Target, DNA polymerase subunit beta from the TACK group (possibly a single domain of it): MQRNIPEKIIKTIERLISELSKKYKIKEVYLFGSYAKGVWIKTSDIDLVVVSDDFEGIDFMTRLDIINRIIWEKRIRPFIEVIPLTPKELEEKKKYSAVIMDAKKYWIRIL

Starting design, a 73-residue minibinder: MSEEEEAIEEFAAKIRRRMRRYLDLAGLSGSPSNALFVYLHVARQFALEFEDLSEEEIRLKIEAFARVLEEIQ

Predicted structure:
């Protein structure tokens, strides 16, 4: 698998993780989608799974709202689509979620 | 299909993909209420991008959102 991820994309990911770490203890981060597969184009999304026990008790759509507000407020570009899960949810979705079952075959561990 | 039409449908497909993904991950049915809730969430994700777009680019993306909205039954 080609691992030629542009430096700008890596720096944007690191910036988001830095901002999220102010609020959550981030346990794991995986890159998936076009950038992980090496088939990205200029308009490709950056796709991440972010794992933290601190998401426990927070509804999934609420997690997205909080993270998207951080991205908006900090002007993080290009946009990063985050799937924010607890470790327990990740293990369950590896078995039953089409998105995660496919992504885990090739994803790249960032953290 | 024109270049304009291709661009509109490419972006509409991206909107649809995110909606399906979030409905699935959140454990929400595809009911019209849930679809609209997720649609508005996805629309907000693109707001920052609009700051960098030309007037014509914005028009095409708004057209894509309109198509996806009309699909919610």
């Amino acid at each position: 698998m080609q691992r030629n991820i542009p430096e700008k994309i890596i720096k944007t990911i690191e910036r988001l993780i830095s901002e999220l770490s102010k609020k959550y203890k981030i346990k794991e981060v995986y890159l998936f989608g076009s950038y992980a597969k090496g088939v990205w184009i200029k308009t490709s999304d950056i796709d991440l799974v972010v794992v933290s026990d601190d998401f426990e008790g927070i509804d999934f759509m609420t997690r997205l709202d909080i993270i998207n507000r951080i991205i908006w407020e900090k002007r993080i570009r290009p946009f990063i689509e985050v799937i924010p899960l607890t470790p327990k949810e990740l293990e369950e979705k590896k078995k039953y979620s089409a998105v995660i079952m496919d992504a885990k075959k090739y994803w790249i561990r960032i953290l | 299909m024109s270049e304009e039409e291709e661009a509109i449908e490419e972006f509409a497909a991206k909107i649809r993909r995110r909606m399906r993904r979030y409905l699935d991950l959140a454990g929400l049915s595809g009911s019209p209420s849930n679809a609209l809730f997720v649609y508005l969430h996805v629309a907000r994700q693109f707001a920052l991008e609009f700051e960098d777009l030309s007037e014509e680019e914005i028009r095409l993306k708004i057209e894509a959102f309109a198509r996806v909205l009309e699909e919610i039954q």

The site on the target has an acidic patch (D45, D47, E81) and a largely hydrophobic surface (F60, M61, L64, I83, V99), with K93 and S97 nearby. Another stretch runs from D65 and N68 past W72 to a loop carrying R75, R77 and F79. The binder's first helix sets K14, R17, R18 and R21 against the acidic patch and lays Y22, L25 and A26 on the hydrophobic surface. Its second helix follows the target from M61 to the loop, using binder residues F37, H41, R44, Q45, L48, E51 and D52.

All structures and outcomes here are computed predictions, plausible but untested by experiment. Each variant makes a single swap in the baseline, meaning the best binder design so far.

The swap under study is L48Y, in the second helix: predicted binding holds. Leucine lies against the target's W72, R75 and R77, while tyrosine stays only with W72. An aromatic ring is a reasonable partner for tryptophan and may make up for the lost arginine contacts. The starting design remains the baseline.

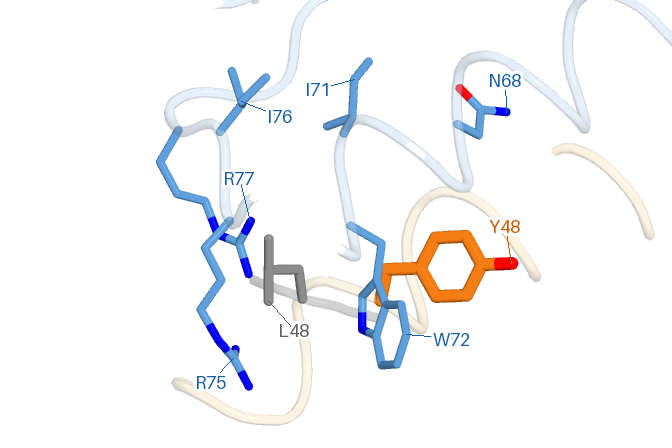
L48Y, with the old side chain in gray, the new one in orange, and target residues including W72, R75 and R77 in blue. Here and below, any dashes link polar atoms that lie close in one sampled model; the text follows the consensus of the predictions, so the two can differ.

D24E on the target: a probable improvement in modelled binding. The aspartate, in the first helix, only grazes the target's S97. Glutamate hydrogen-bonds to S97 and to the backbone of target A98, and it rests against S97 and V99. The charge is unchanged, so the gain likely comes from the extra methylene, which brings the carboxylate within reach of these partners. E24 is carried forward in the new baseline.

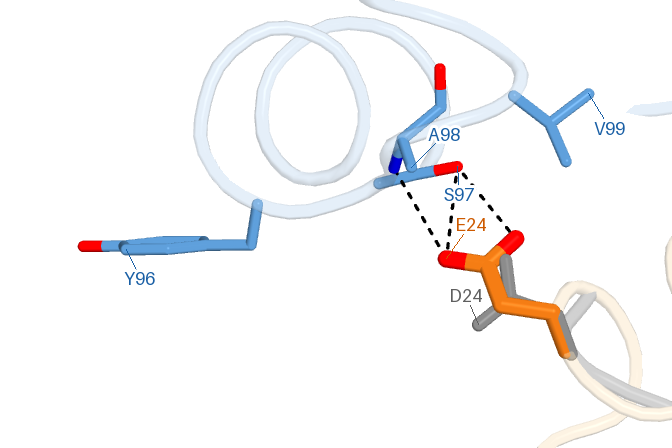
D24E beside target residues Y96, S97, A98 and V99.

Once R44K is in place, binding is expected to stay level with the baseline. Arginine at this second-helix position forms a salt bridge with the target's D65, and so does lysine. Either positive group seems to serve. The baseline keeps R44.

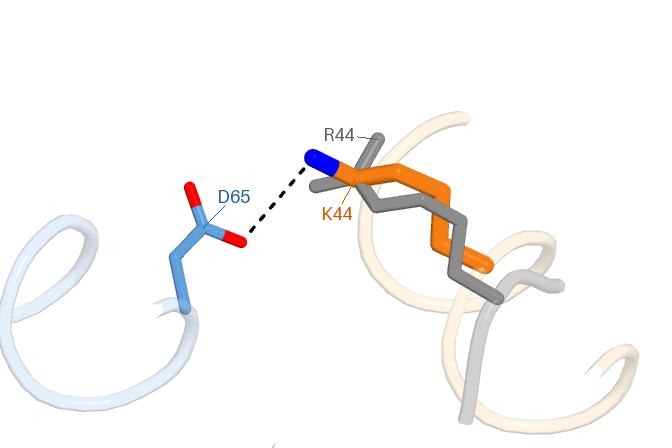
R44K with the target's D65.

For E49P, in the second helix, the prediction is that binding holds. Glutamate brushes the target's F79, and proline makes similarly faint contact with R77. Elsewhere, binder K14 loses its salt bridge to target D45, and binder Y22 its hydrogen bond to target E81. Proline also tends to strain a helix, so the contacts leave the level result unexplained. The swap is not kept.

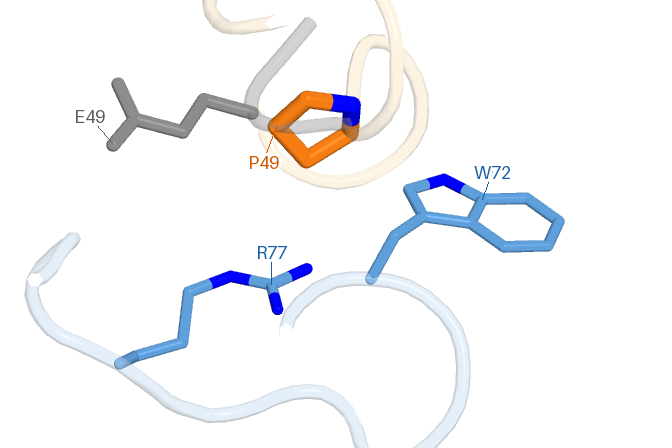
E49P near target W72 and R77, with the old binder laid onto the new pose.

Q45L on the target: a probable impairment of modelled binding. Leucine meets the same target residues as glutamine, N68 and F79, but puts a hydrocarbon in place of an amide. A polar tip may suit this part of the second helix better, given the asparagine opposite. Over in the first helix, binder R17 also loses its salt bridge to target D45, which could contribute. Q45 stays.

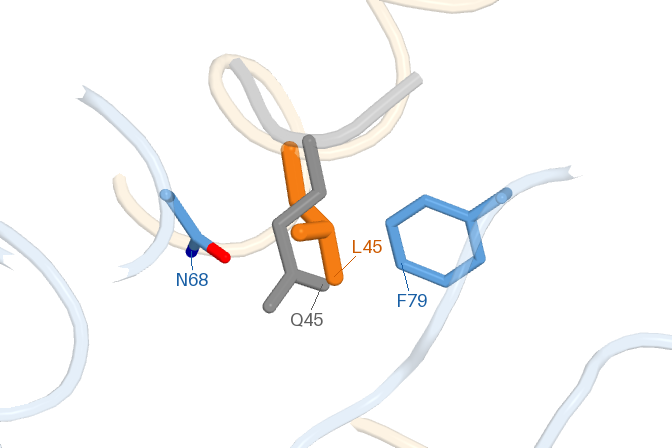
Q45L alongside target N68 and F79.

With L25E in the first helix, binding is expected to fall below the baseline. Leucine nestles among the target's F60, I83, K93 and V99. Glutamate keeps the backbone hydrogen bond to K93 and adds a salt bridge to K93 and a hydrogen bond to S97, but its packing shrinks to F60. Binder R21 also parts from target V99, and binder E24 from S97. The new polar bonds apparently cannot repay the lost hydrophobic contact and the disturbed neighbours, and L25 is retained.

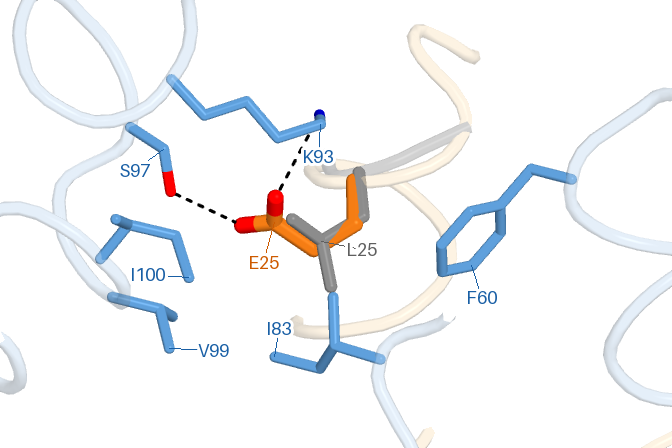
L25E among target F60, I83, K93, S97, V99 and I100.

The swap here is F37Y: computed binding holds. Both rings lean on the target's M61 from the second helix. The added hydroxyl finds no partner on the target, which suggests that the ring against the methionine is the useful part. The baseline keeps F37.

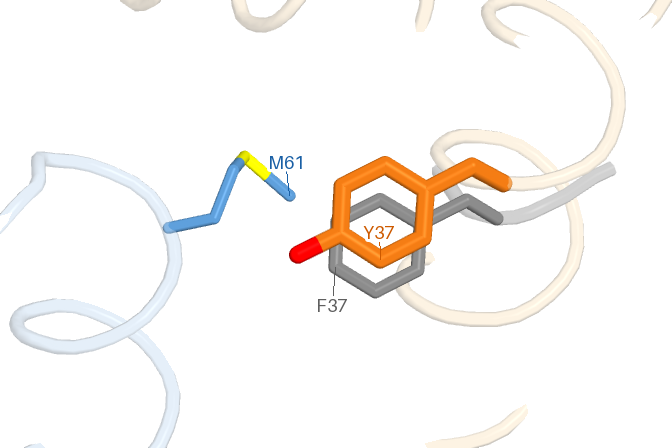
F37Y next to the target's M61.

Y22F on the target: impairment is the prediction. The first-helix ring still sits against the target's L64 and E81, but without its hydroxyl it cannot hydrogen-bond to E81. Binder Q45 also slips away from target N68. One reading is that a wholly nonpolar ring is a poor neighbour for the E81 carboxylate. Y22 stays.

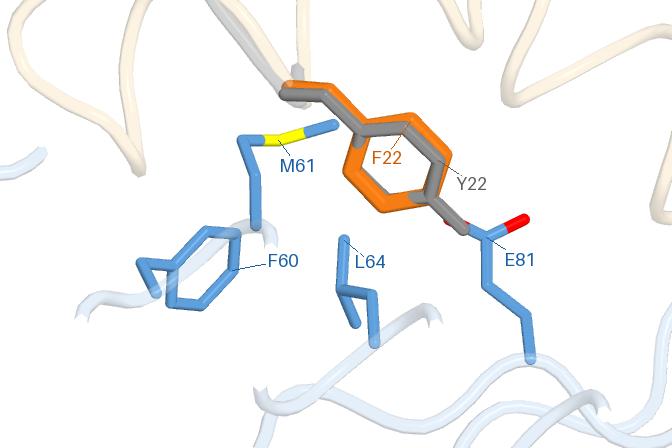
Y22F with target F60, M61, L64 and E81.

Once L48M is made, binding is expected to match the baseline. In the current baseline, leucine packs only against the target's W72. The longer, more flexible methionine reaches N68 and F79 as well, yet the wider contact brings no clear gain, perhaps because holding a flexible chain still has its own cost. The swap is set aside.

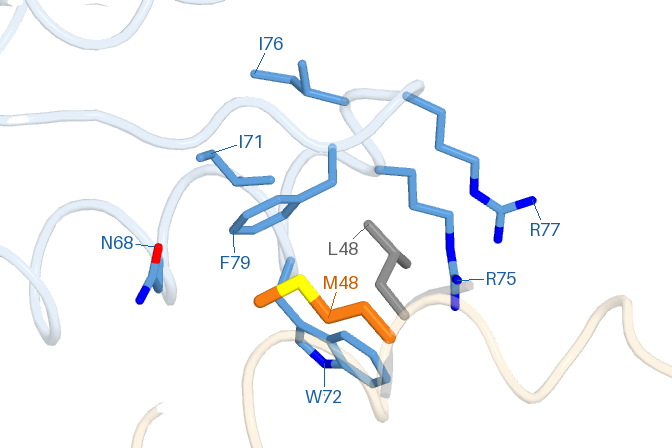
L48M amid target residues including N68, W72 and F79.

In the case of L25V, predicted binding worsens. Valine touches the same target residues as leucine (F60, I83, K93 and V99) and preserves the backbone hydrogen bond to K93. Next door, however, binder A26 loses contact with target M61. Valine is shorter, branches close to the backbone and is less comfortable in a helix, so it may fill the space less well despite being hydrophobic. Leucine is kept.

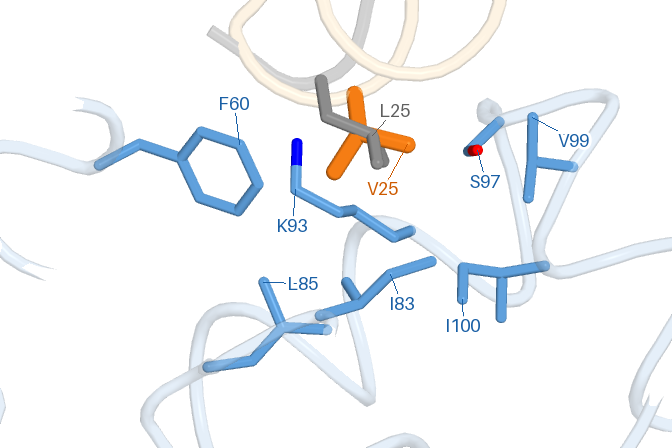
L25V surrounded by target residues including F60, I83, K93 and V99.

L48Y on the target, now with E24 in the binder: a probable wash in modelled binding. This time tyrosine spreads across the target's I71, W72, R77 and F79, where leucine meets only W72. The contacts differ from those of the earlier tyrosine variant while the outcome is the same, hinting that broader coverage here counts for little. The baseline is unchanged.

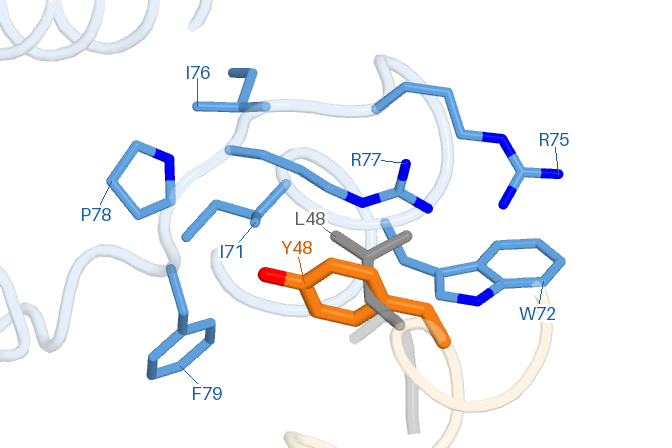
L48Y with target residues including I71, W72, R77 and F79.

With L48K, binding is expected to remain at the baseline level. Lysine lies along the target's W72 as leucine does, presumably through its hydrocarbon stem. Its positive charge carries no evident penalty despite the nearby target R75 and R77, so the tip may point into solvent. L48 stays.

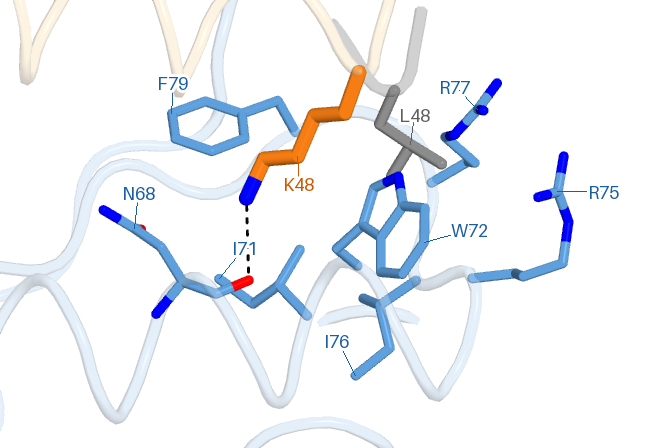
L48K near target residues including W72, R75 and R77.

The swap considered here is E49Y: predicted binding holds. Where glutamate hardly reaches the target's F79, tyrosine settles against I71, R77 and F79 and hydrogen-bonds to the backbone of I76. The interface looks fuller, and the contacts do not explain why that yields no advantage. E49 is retained.

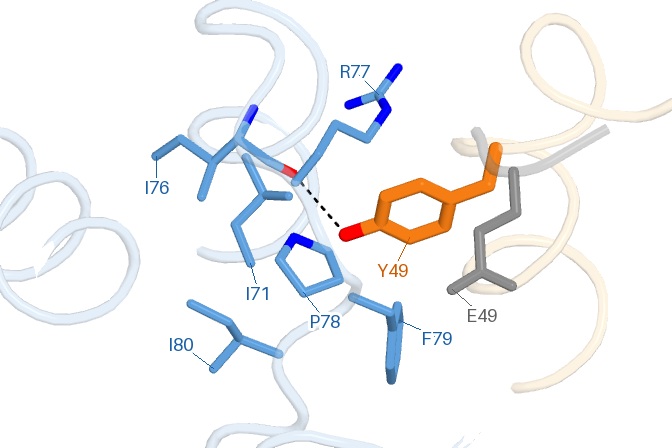
E49Y beside target I71, I76, R77, P78, F79 and I80.

L48W on the target: a wash is predicted. The large indole keeps leucine's contact with target W72 and extends to N68 and R69. There seems to be room for much more bulk at this position without any reward for supplying it, as might be expected of an open surface. The swap is not carried forward.

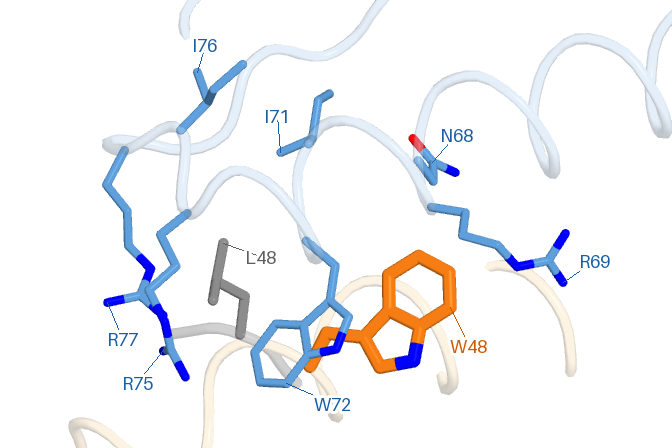
L48W with target residues including N68, R69 and W72.

Once L48F is introduced, expected binding is on a par with the baseline. Phenylalanine and leucine both rest on the target's W72. Pairing aromatic rings appears to offer nothing beyond what the aliphatic side chain already provides, in line with the tyrosine and tryptophan variants. Leucine remains.

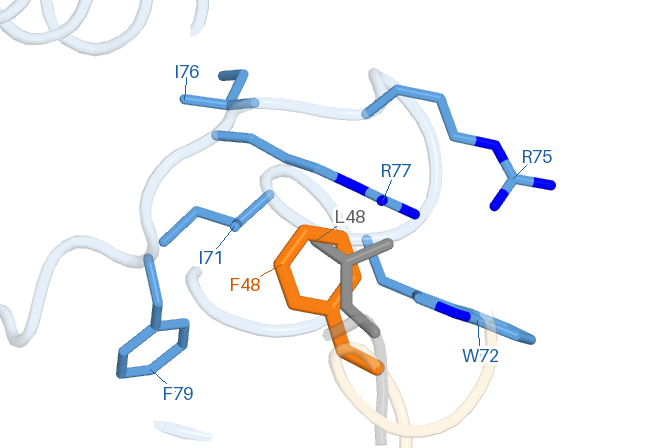
L48F alongside target residues including I71, W72 and F79.

For L25K, predicted binding worsens sharply. Leucine's place among the target's F60, I83, K93 and V99 gives way to a complex with no reliable arrangement, so lysine's contacts cannot be read. A plausible cause is that a positive charge is unwelcome on this hydrophobic surface and is also repelled by K93, with which glutamate could at least pair. The baseline keeps L25.

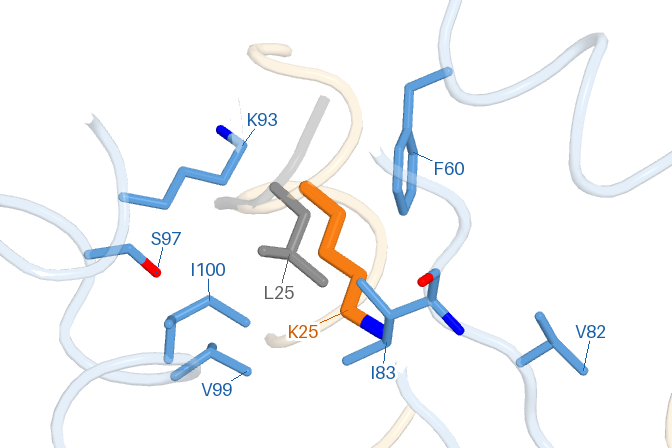
The L25K variant laid onto the earlier design's pose, with target residues including F60, I83, K93 and V99.

Y22H on the target: probably a wash in computed binding. Histidine stays against the target's L64 and E81 and adds M61. It loses the hydrogen bond to E81, and binder Q45 loses contact with target N68. Both losses also occur with phenylalanine, so they cannot alone account for that variant's decline. Histidine's polarity or its contact with M61 may compensate. Y22 remains in the baseline.

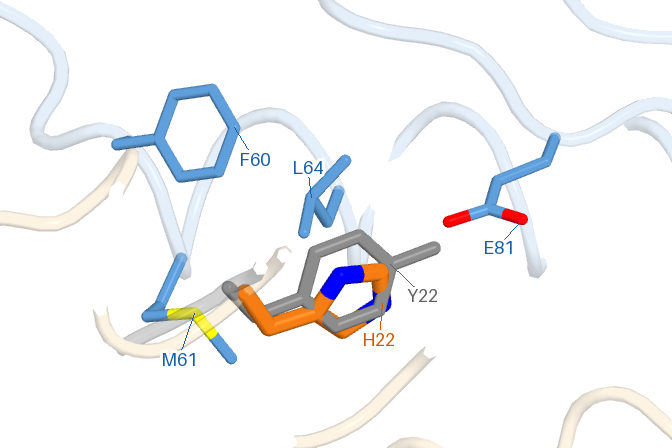
Y22H among target F60, M61, L64 and E81.

With L48E in place, binding is expected to stay even with the baseline. Glutamate takes over leucine's contact with target W72 and forms no salt bridge with the nearby R75 or R77. Since lysine fares the same, charge seems to matter little at this position. The swap is dropped.

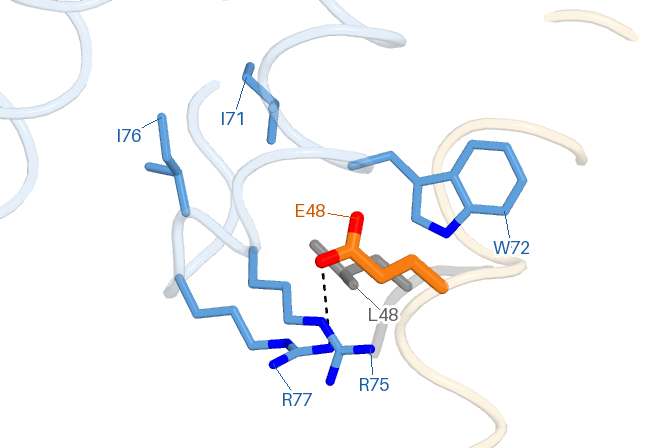
L48E near target I71, W72, R75, I76 and R77.

The swap under study is E51D, in the second helix: predicted binding improves. Glutamate forms salt bridges with the target's R75 and R77, whereas the shorter aspartate has no lasting contact with the target. Binder Q45 also loses its contact with target N68. These changes do not explain the gain, though they suggest that the salt bridges from this position are dispensable. D51 joins the baseline.

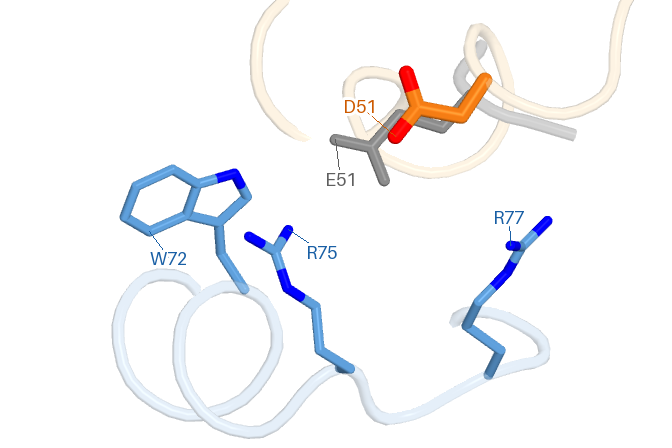
E51D with target W72, R75 and R77.

The best design overall carries D24E and E51D. It is predicted to bind better than the starting design, and its interface is modelled with confidence.

Final design: MSEEEEAIEEFAAKIRRRMRRYLELAGLSGSPSNALFVYLHVARQFALEFDDLSEEEIRLKIEAFARVLEEIQ

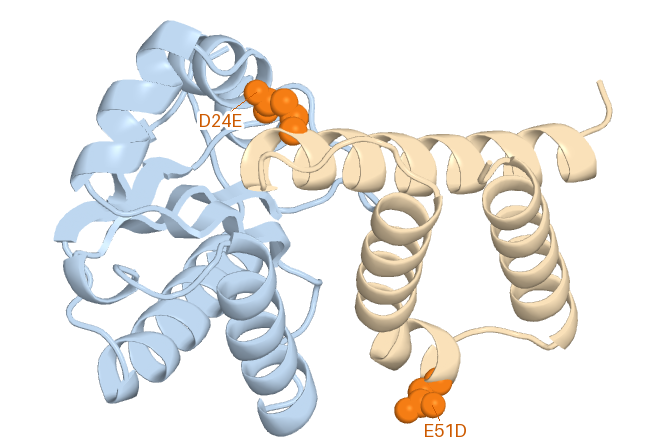
The whole final complex, with the target in pale blue, the binder in pale orange, and the side chains changed by D24E and E51D as orange spheres.

The predictions favor a binder whose first helix combines a close hydrophobic fit with well-placed polar groups. Position 25 is the most demanding of those tested: leucine suits the target's F60, I83, K93 and V99, while valine and glutamate do worse and lysine far worse. Position 24 prefers glutamate to aspartate, apparently for its reach to target S97, a hydrogen bond that persists in the final design. Position 22, between target L64 and E81, does better with a ring that has a polar group, tyrosine or histidine, than with phenylalanine. Binder K14, R17, R18 and R21 supply positive charge to the target's acidic patch, and A26 sits against target F60 and M61, although no variant tests these positions.

On the second helix, the predictions accept phenylalanine or tyrosine at 37 against target M61, and arginine or lysine at 44 opposite target D65. They prefer glutamine to leucine at 45, beside target F79, and aspartate to glutamate at 51 for reasons that remain unclear. Binder H41 hydrogen-bonds to target D65 and N68, and binder D52 pairs with target R77, both untested. Position 48 tolerates aliphatic, aromatic and charged side chains against target W72, and extra contact from 48 or 49 earns no predicted benefit. The changes to avoid, on this computed evidence, are a charge or a shorter branched side chain at 25, a purely nonpolar ring at 22, and leucine in place of the amide at 45.